Student: What surface of the target does this nanobody cover?

Tutor: The target is a DUF982 domain-containing protein from Rhizobium. The nanobody covers a largely hydrophobic patch on its helices, along with neighbouring loop residues and the N-terminal stretch. All structures and outcomes here are computed predictions about the interface, not measurements.

Student: The target sequence is: MPELSPVPIKEISAQIHGVGGYKTVHTVADLAGILMSNNWPKKAGDPFFQRAIAACLTALEVQGQGEKARKAFVDAARKAGITVLPDDAVRH

The starting nanobody is: QVQLQESGGGLVQAGGSLRLSCAASGNLSDFNVVGWYRQAPGKERELVASIIFDRLRIYADSVKGRFTISRDNAKNTVYLQMNSLKPEDTAVYYCAADKELSTRGGRPDLDPYRYWGQGTQVTVSS

Folding the sequences together gives this model.
């Protein structure tokens, strides 16, 4: 079995299962899994989705750059109407 | 439902090359993960190569540098180019695909996929 080591990120919870339906993850692979899941609402023609997936796959390939992938994920989630915590909770 | 059909297997001498094709009956572009697996007699099925989201390619250590996986969504086909073949590469080769990327332990889970082909025999003689 070929091995890719986990690429860590700061914890993030994404609301992909409706009200109160958060999935909490700590790695780039899990971000990629969320992006590719049936629960991600809009993929085709969305440059934010494309940048997020590219950042995740690059991070897995180079075995680093987890926070860059996380940032791209947050941007894509916000454009897709998906709440992400804690990032969205720091508003005033 | 999608159906996968492998072709291109056969008998080849050590050091030779083969190209396997996997034709999909449905829209292959809907599948974010595709791969090739092999099973030799008396052994467990093992991953040979996979493509994640048409970009990240993963190879078993035993085939790195010799095999190349590719996909052509316009032709609904996944390929495995096998060069510098060895008798140890003798196996039934299976094409597989999934719409989602599973994860386990913070890494891609590249074990069983949702859809599998019937397999094609590759035999490498010494």
């Amino acid at each position: 079995m070929p091995e890719l080591s986990p690429v860590p990120i700061k914890e993030i919870s994404a609301q992909i299962h409706g009200v109160g339906g958060y999935k909490t993850v700590h790695t780039v692979a899990d971000l990629a899994g969320i992006l590719m899941s049936n629960n991600w609402p809009k993929k085709a023609g969305d440059p934010f989705f494309q940048r997020a997936i590219a950042a995740c796959l690059t991070a897995l390939e180079v075995q680093g750059q987890g926070e860059k992938a996380r940032k791209a994920f947050v941007d894509a989630a916000r454009k897709a109407g998906i709440t992400v915590l804690p990032d969205d909770a720091v508003r005033h | 439902q999608v159906q996968l059909q492998e072709s291109g297997g056969g008998l080849v001498q050590a050091g030779g090359s083969l190209r396997l094709s996997c034709a999909a009956s449905g829209n292959l572009s809907d599948f974010n993960v595709v791969g090739w697996y092999r099973q030799a007699p008396g052994k467990e099925r093992e991953l040979v190569a996979s493509i994640i989201f048409d970009r990240l390619r993963i190879y078993a250590d035993s085939v790195k540098g010799r095999f190349t996986i590719s996909r052509d969504n316009a032709k609904n086909t996944v390929y495995l180019q096998m060069n510098s073949l060895k008798p140890e590469d003798t196996a039934v080769y299976y094409c597989a695909a999934d719409k989602e990327l599973s994860t386990r332990g913070g890494r891609p889970d590249l074990d069983p996929y949702r859809y599998w082909g019937q397999g094609t025999q590759v035999t490498v003689s010494s």

Numbering is sequential along each chain, not an antibody scheme. Each round alters the best design so far, the template. What happens in round 1, with F53→I/R107→E in CDR2 and CDR3?

Tutor: Predicted binding is greatly reduced. In the template, F53 lies against target M36, F49, I53 and L57, while R107 forms a salt bridge with target E3 and touches P6. The variant cannot be placed reliably. A smaller hydrophobe and a reversed charge could each contribute.

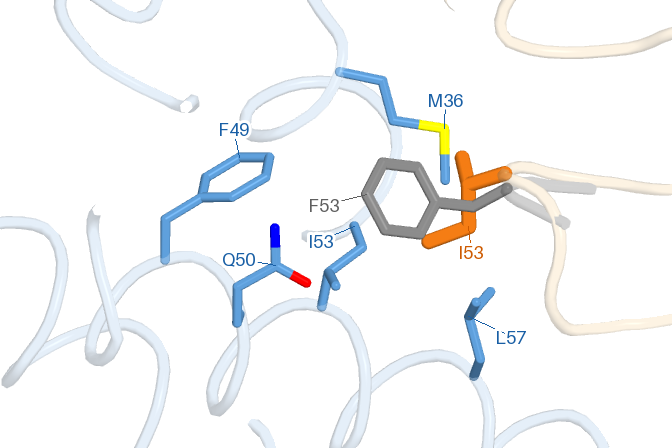
F53→I overlaid on the template's pose, with the old side chain gray, the new one orange, and target M36, F49, I53 and L57 blue. Throughout, dashed lines are the polar contacts of just the one model drawn; some don't hold up in repeat predictions, and the text doesn't count them.

Student: Round 2 tries R55→S/R114→K, in the same two loops. How does it fare?

Tutor: It outperforms in silico and becomes the template. R55 touches target L57, hydrogen-bonds to T58 and pairs with E61, whereas serine only grazes L57. Binder position 114 has no lasting contact either way. The contacts don't explain the gain, but that salt bridge appears dispensable.

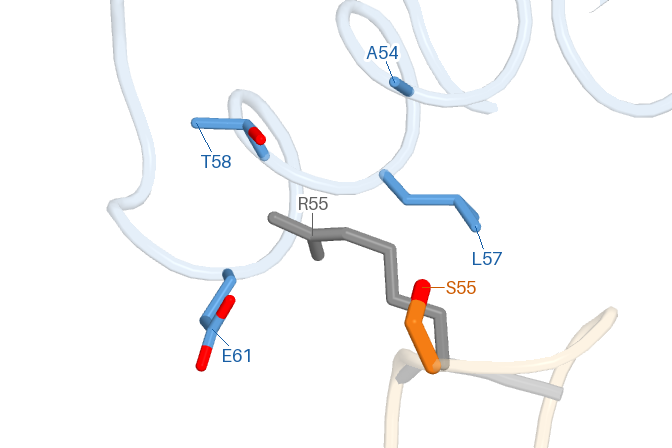
R55→S beside target L57, T58 and E61.

Student: What about round 3, N32→L/F53→M, in CDR1 and CDR2?

Tutor: The pair is expected to hurt. Leucine still touches target M36, but its side chain cannot make the asparagine's hydrogen bond to that backbone. Methionine keeps target M36, I53 and L57 but loses F49, suggesting that a flexible chain covers this patch less fully than a ring. Either loss could matter.

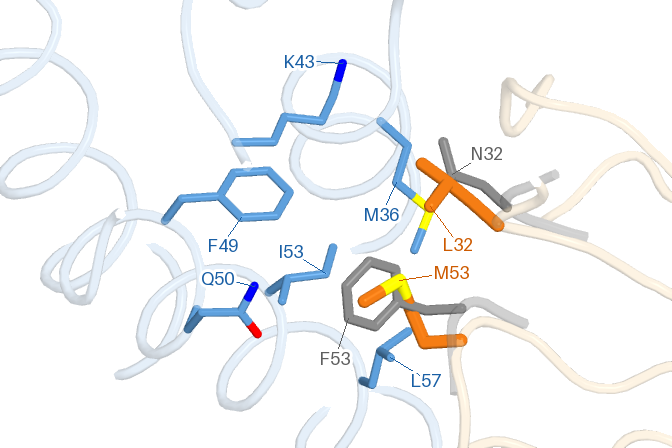
N32→L/F53→M near target M36, F49, I53 and L57.

Student: And F53→L/R107→E in round 4?

Tutor: It is far less likely to bind, by the model, and has no dependable pose. Leucine offers the hydrophobic patch less surface than phenylalanine, and glutamate would face acidic target E3. Since round 1 shares this charge reversal, neither round isolates the ring's importance.

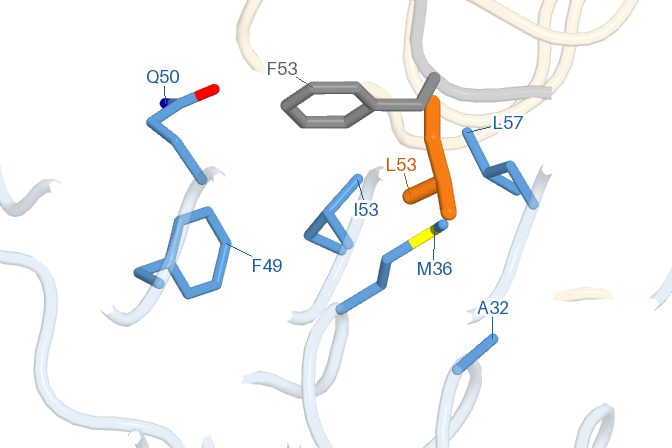
F53→L overlaid on the template's pose, among target M36, F49, I53 and L57.

Student: Round 5 brings F53→Y/K114→E. What follows?

Tutor: Predicted binding is essentially unchanged, so the template stays. Tyrosine keeps a ring against target M36, I53 and L57, losing F49 but gaining a hydrogen bond to Q50, plausibly an even trade. Binder position 114 still makes no consistent contact despite its reversed charge.

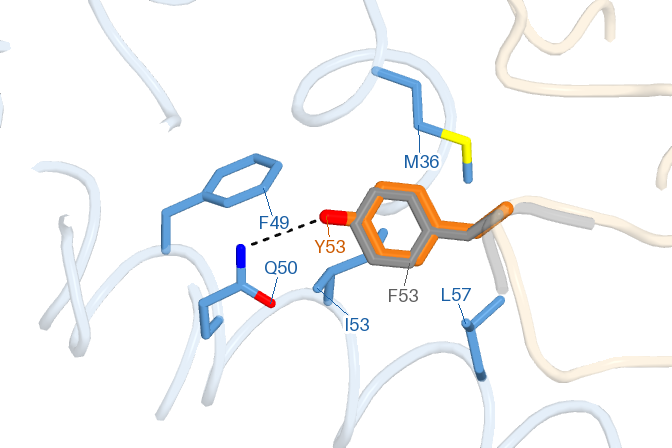
F53→Y with target M36, F49, Q50, I53 and L57.

Student: How does round 6 go, with N32→L/G106→I in CDR1 and CDR3?

Tutor: It underperforms badly in silico, with no trustworthy placement. Binder G106 skims target P6, V7, T27, A29 and D30, so a branched side chain may not fit there. Leucine also removes the group with which N32 hydrogen-bonds to target M36, so the blame cannot be assigned.

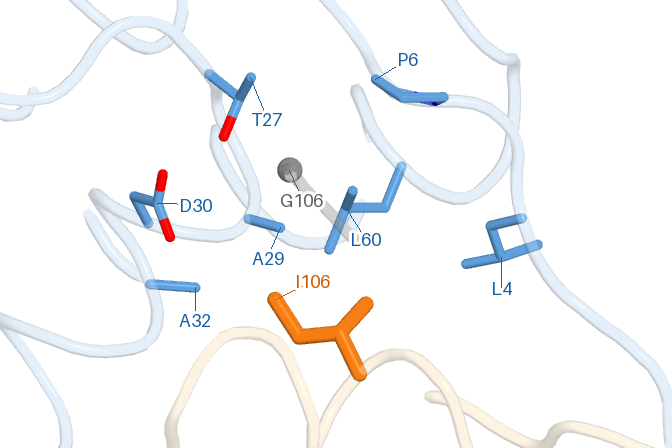
G106→I overlaid on the template's pose, near target P6, T27, A29 and D30.

Student: Round 7 is E100→L/P108→I, both in CDR3. What is the result?

Tutor: Predicted binding is sharply reduced. E100 rests on target S37 and hydrogen-bonds to the N38 backbone, while P108 touches target L4. Leucine cannot supply that bond, and replacing proline may loosen the loop, but the variant's pose is too uncertain to tell.

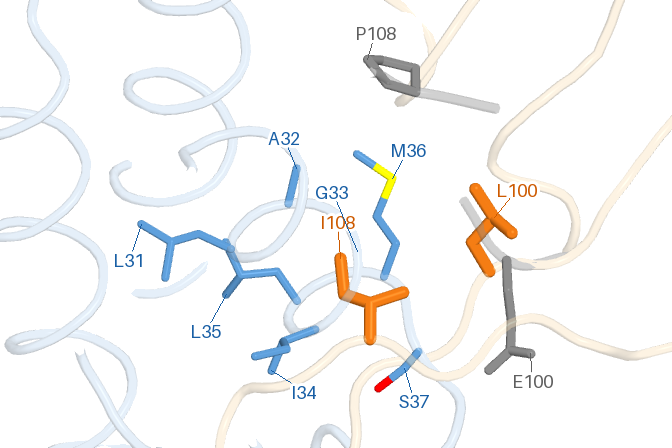
E100→L/P108→I overlaid on the template's pose, with target A32, G33, M36 and S37.

Student: And round 8, K99→R/L110→F, also in CDR3?

Tutor: This design is more likely to bind, by the model, and both substitutions enter the template. Arginine, like the lysine before it, only brushes target M36, and neither residue at binder position 110 holds a contact. The contacts leave the improvement unexplained.

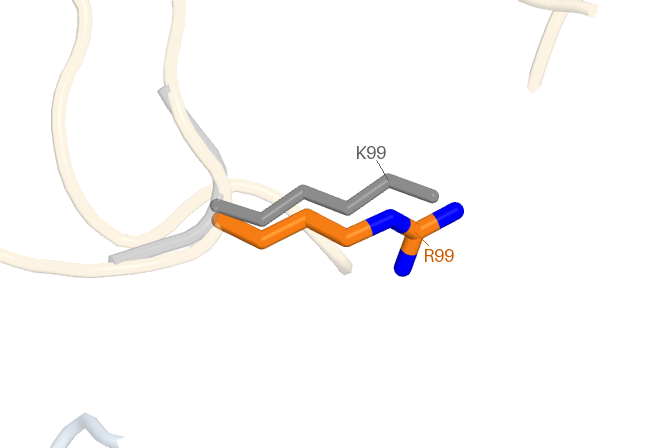
K99→R, with no target residue close enough to draw.

Student: What does N32→T/T103→G, in CDR1 and CDR3, do in round 9?

Tutor: It is expected to hurt severely. T103 sits against target A29 and D30 and hydrogen-bonds to D30; glycine has no side chain to do that. The shorter threonine at binder position 32 may also miss the target M36 backbone. No reliable complex emerges to confirm either idea.

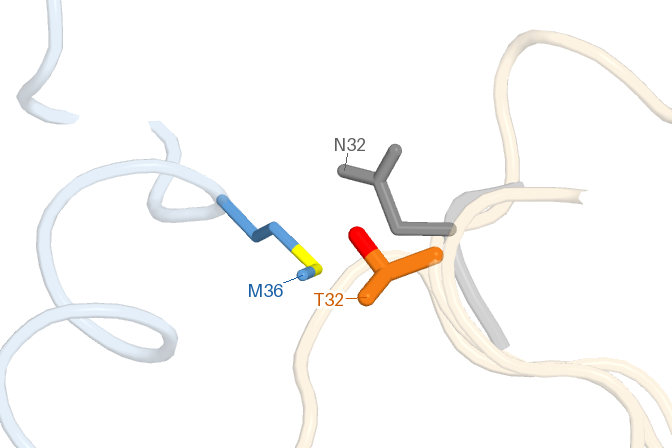
N32→T overlaid on the template's pose, beside target M36.

Student: Round 10 tries E100→L/P108→W. How does that compare?

Tutor: It falls far below the template in silico, and its placement is uncertain. Leucine again removes the carboxylate beside target S37 and N38, and tryptophan may be too bulky for the spot where proline meets target L4.

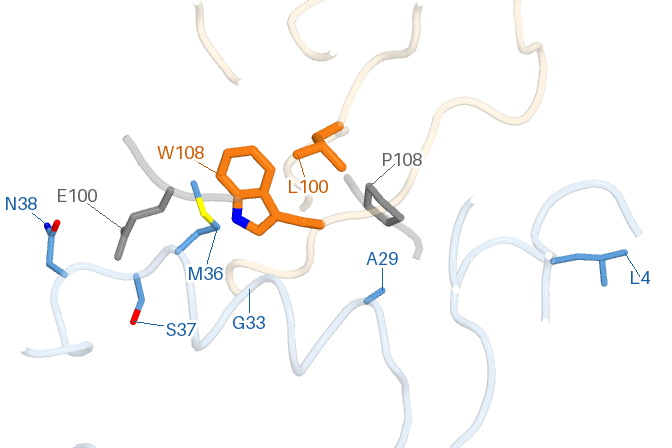
E100→L/P108→W with target L4, A29, S37 and N38.

Student: What about P108→I/F110→L in round 11?

Tutor: Predicted binding is improved, making this the template. Position 110 returns to leucine, still without steady contact. Where proline rests on target L4, isoleucine lightly touches L4, A29 and L60. Hydrogen bonds appear elsewhere: binder E100 to target N38, the L101 backbone to the target M36 backbone, and the G106 backbone to target T27. Meanwhile binder N32 loses its bond to M36, I52 leaves target L57, and I58 leaves target L4. CDR3 seems to settle more favorably. Because I108 is accepted here, E100→L becomes the likelier culprit in round 7.

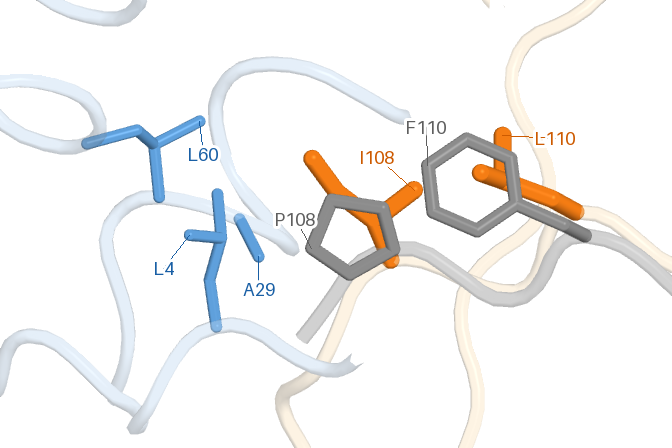
P108→I/F110→L with target L4, A29 and L60.

Student: Round 12 makes N32→D/I108→T. What happens?

Tutor: The variant is much less likely to bind, by the model, and finds no convincing pose. Aspartate would put a charge against hydrophobic target M36, and threonine a hydroxyl near target L4, A29 and L60. Burying either polar group without a partner could be costly.

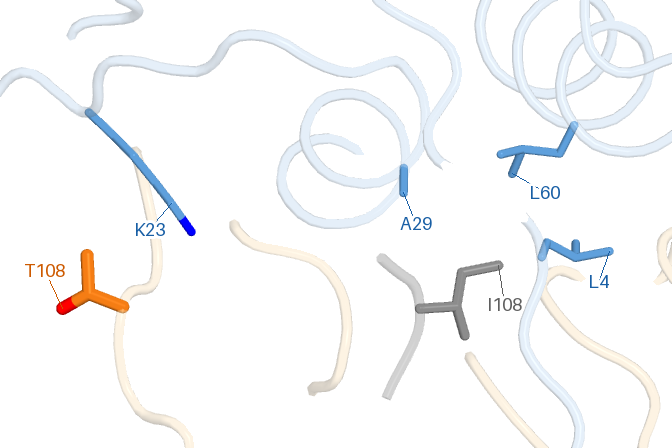
I108→T overlaid on the template's pose, near target L4, A29 and L60.

Student: And I58→M/G106→L, in CDR2 and CDR3, for round 13?

Tutor: Predicted binding drops steeply, leaving the pose unresolved. In the template, binder I58 touches target P2, and the G106 backbone bonds to target T27. As in round 6, a side chain at 106 may block that close approach, though the methionine could also contribute.

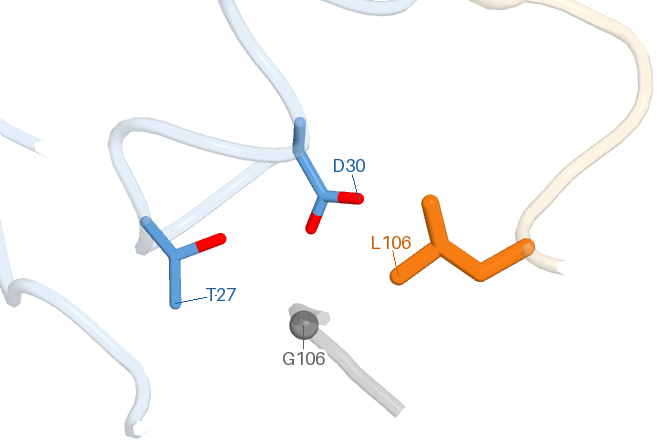
G106→L overlaid on the template's pose, beside target T27 and D30.

Student: Round 14 applies F53→L/R107→E to the current template. How does it do?

Tutor: It again underperforms heavily in silico, this time with readable contacts. Leucine keeps target M36 and L57 but loses F49 and I53. Glutamate still touches target P6, but gives up arginine's salt bridge to E3 and hydrogen bond to the L4 backbone, leaving two negative charges close together. Binder I58 regains target L4, while L101 loses its backbone bond to M36. Thinner packing and repulsion probably both count.

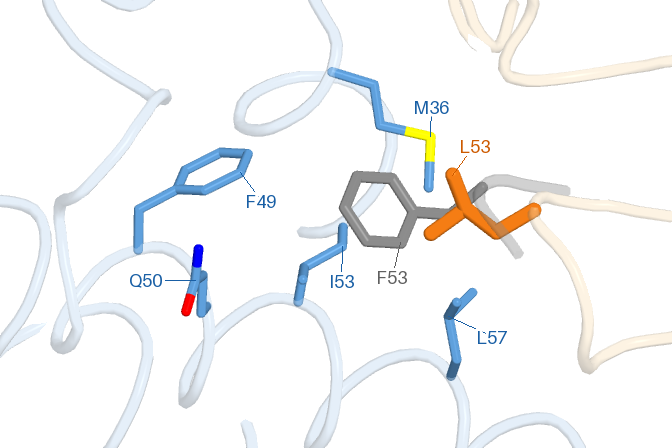
F53→L among target M36, F49, I53 and L57.

Student: What comes of round 15, L56→V/E100→Q, in CDR2 and CDR3?

Tutor: These are expected to hurt a great deal. L56 spans target L57, L60 and E61, but the shorter valine reaches only L57. Glutamine merely grazes target M36, S37 and N38, without glutamate's hydrogen bonds to N38. Binder L101 again loses its backbone bond, and I58 regains target L4. Even conservative substitutions can apparently disturb this fit.

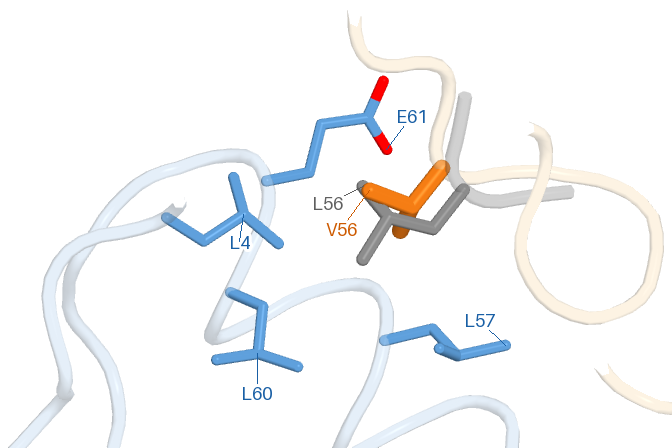
L56→V with target L4, L57, L60 and E61.

Student: Round 16 changes two neighbours, G106→L/R107→V. What is predicted?

Tutor: Binding is far less likely, by the model, with no credible arrangement of the complex. Leucine may push the loop away from target T27, and valine cannot reproduce arginine's pairing with target E3 or its bond to the L4 backbone.

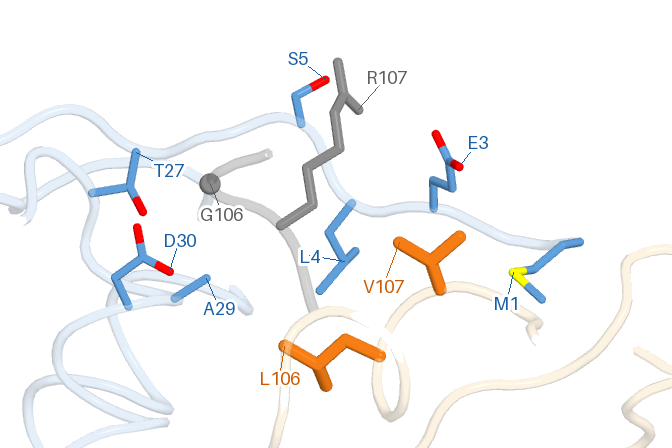
G106→L/R107→V overlaid on the template's pose, near target E3, L4, T27 and D30.

Student: And round 17, I52→L/F53→L, within CDR2?

Tutor: Predicted binding is strongly reduced. Binder residue 52 shifts from target M36 to L57, and residue 53 loses target F49. Binder L101 loses its backbone bond to M36 and T103 its packing against D30, although I58 regains target L4. With R107 intact, this suggests that side-chain shape in CDR2 matters in itself.

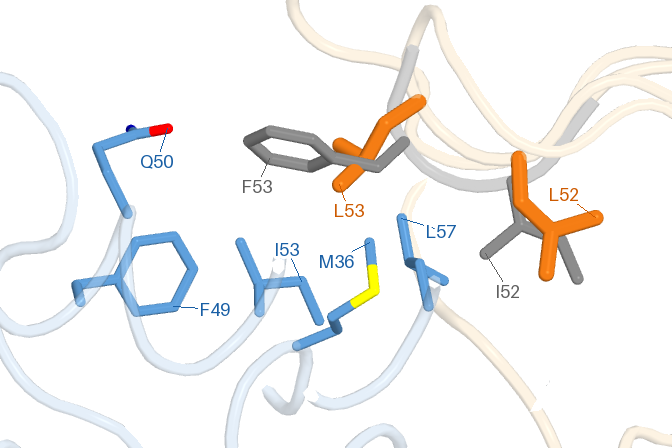
I52→L/F53→L beside target M36, F49, I53 and L57.

Student: Which design comes out best overall?

Tutor: The round 11 template, carrying R55→S/K99→R/P108→I/R114→K. It far outperforms the starting design in silico, and its interface is predicted with confidence.

Its sequence is: QVQLQESGGGLVQAGGSLRLSCAASGNLSDFNVVGWYRQAPGKERELVASIIFDSLRIYADSVKGRFTISRDNAKNTVYLQMNSLKPEDTAVYYCAADRELSTRGGRIDLDPYKYWGQGTQVTVSS

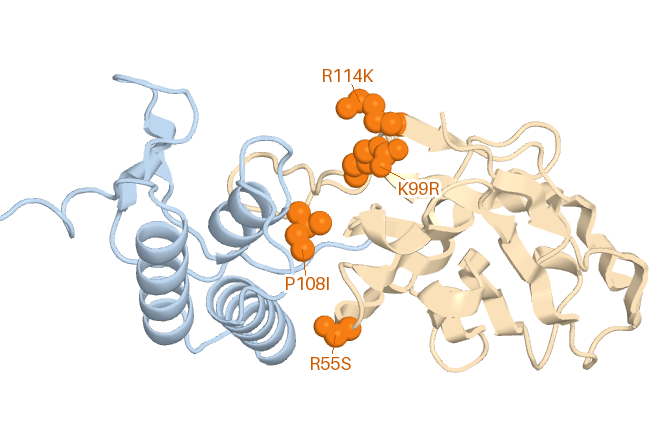
The final complex, with the target pale blue, the binder pale orange and side chains that differ from the start as orange spheres.

Student: So what does this target want from a binder?

Tutor: The predictions favor closely fitted hydrophobic cover over target M36, F49, I53, L57 and L60. On the binder, that means an aromatic ring at 53, phenylalanine or tyrosine, with isoleucine at 52 and leucine at 56. Neutral N32 and hydrophobic L101 also meet target M36, while binder L47 and I58 cover target P2.

They also favor specific polar partners in CDR3: glutamate at 100 for target N38, threonine at 103 for D30, glycine at 106 to bring the backbone to T27, and arginine at 107 for E3. Isoleucine suits binder position 108, and 55 can be small.

They disfavor designs with bulk at binder 106, an acid facing target E3, no ring at 53, or replacements for N32 or E100. Those substitutions all come in pairs, so each individual warning remains an inference.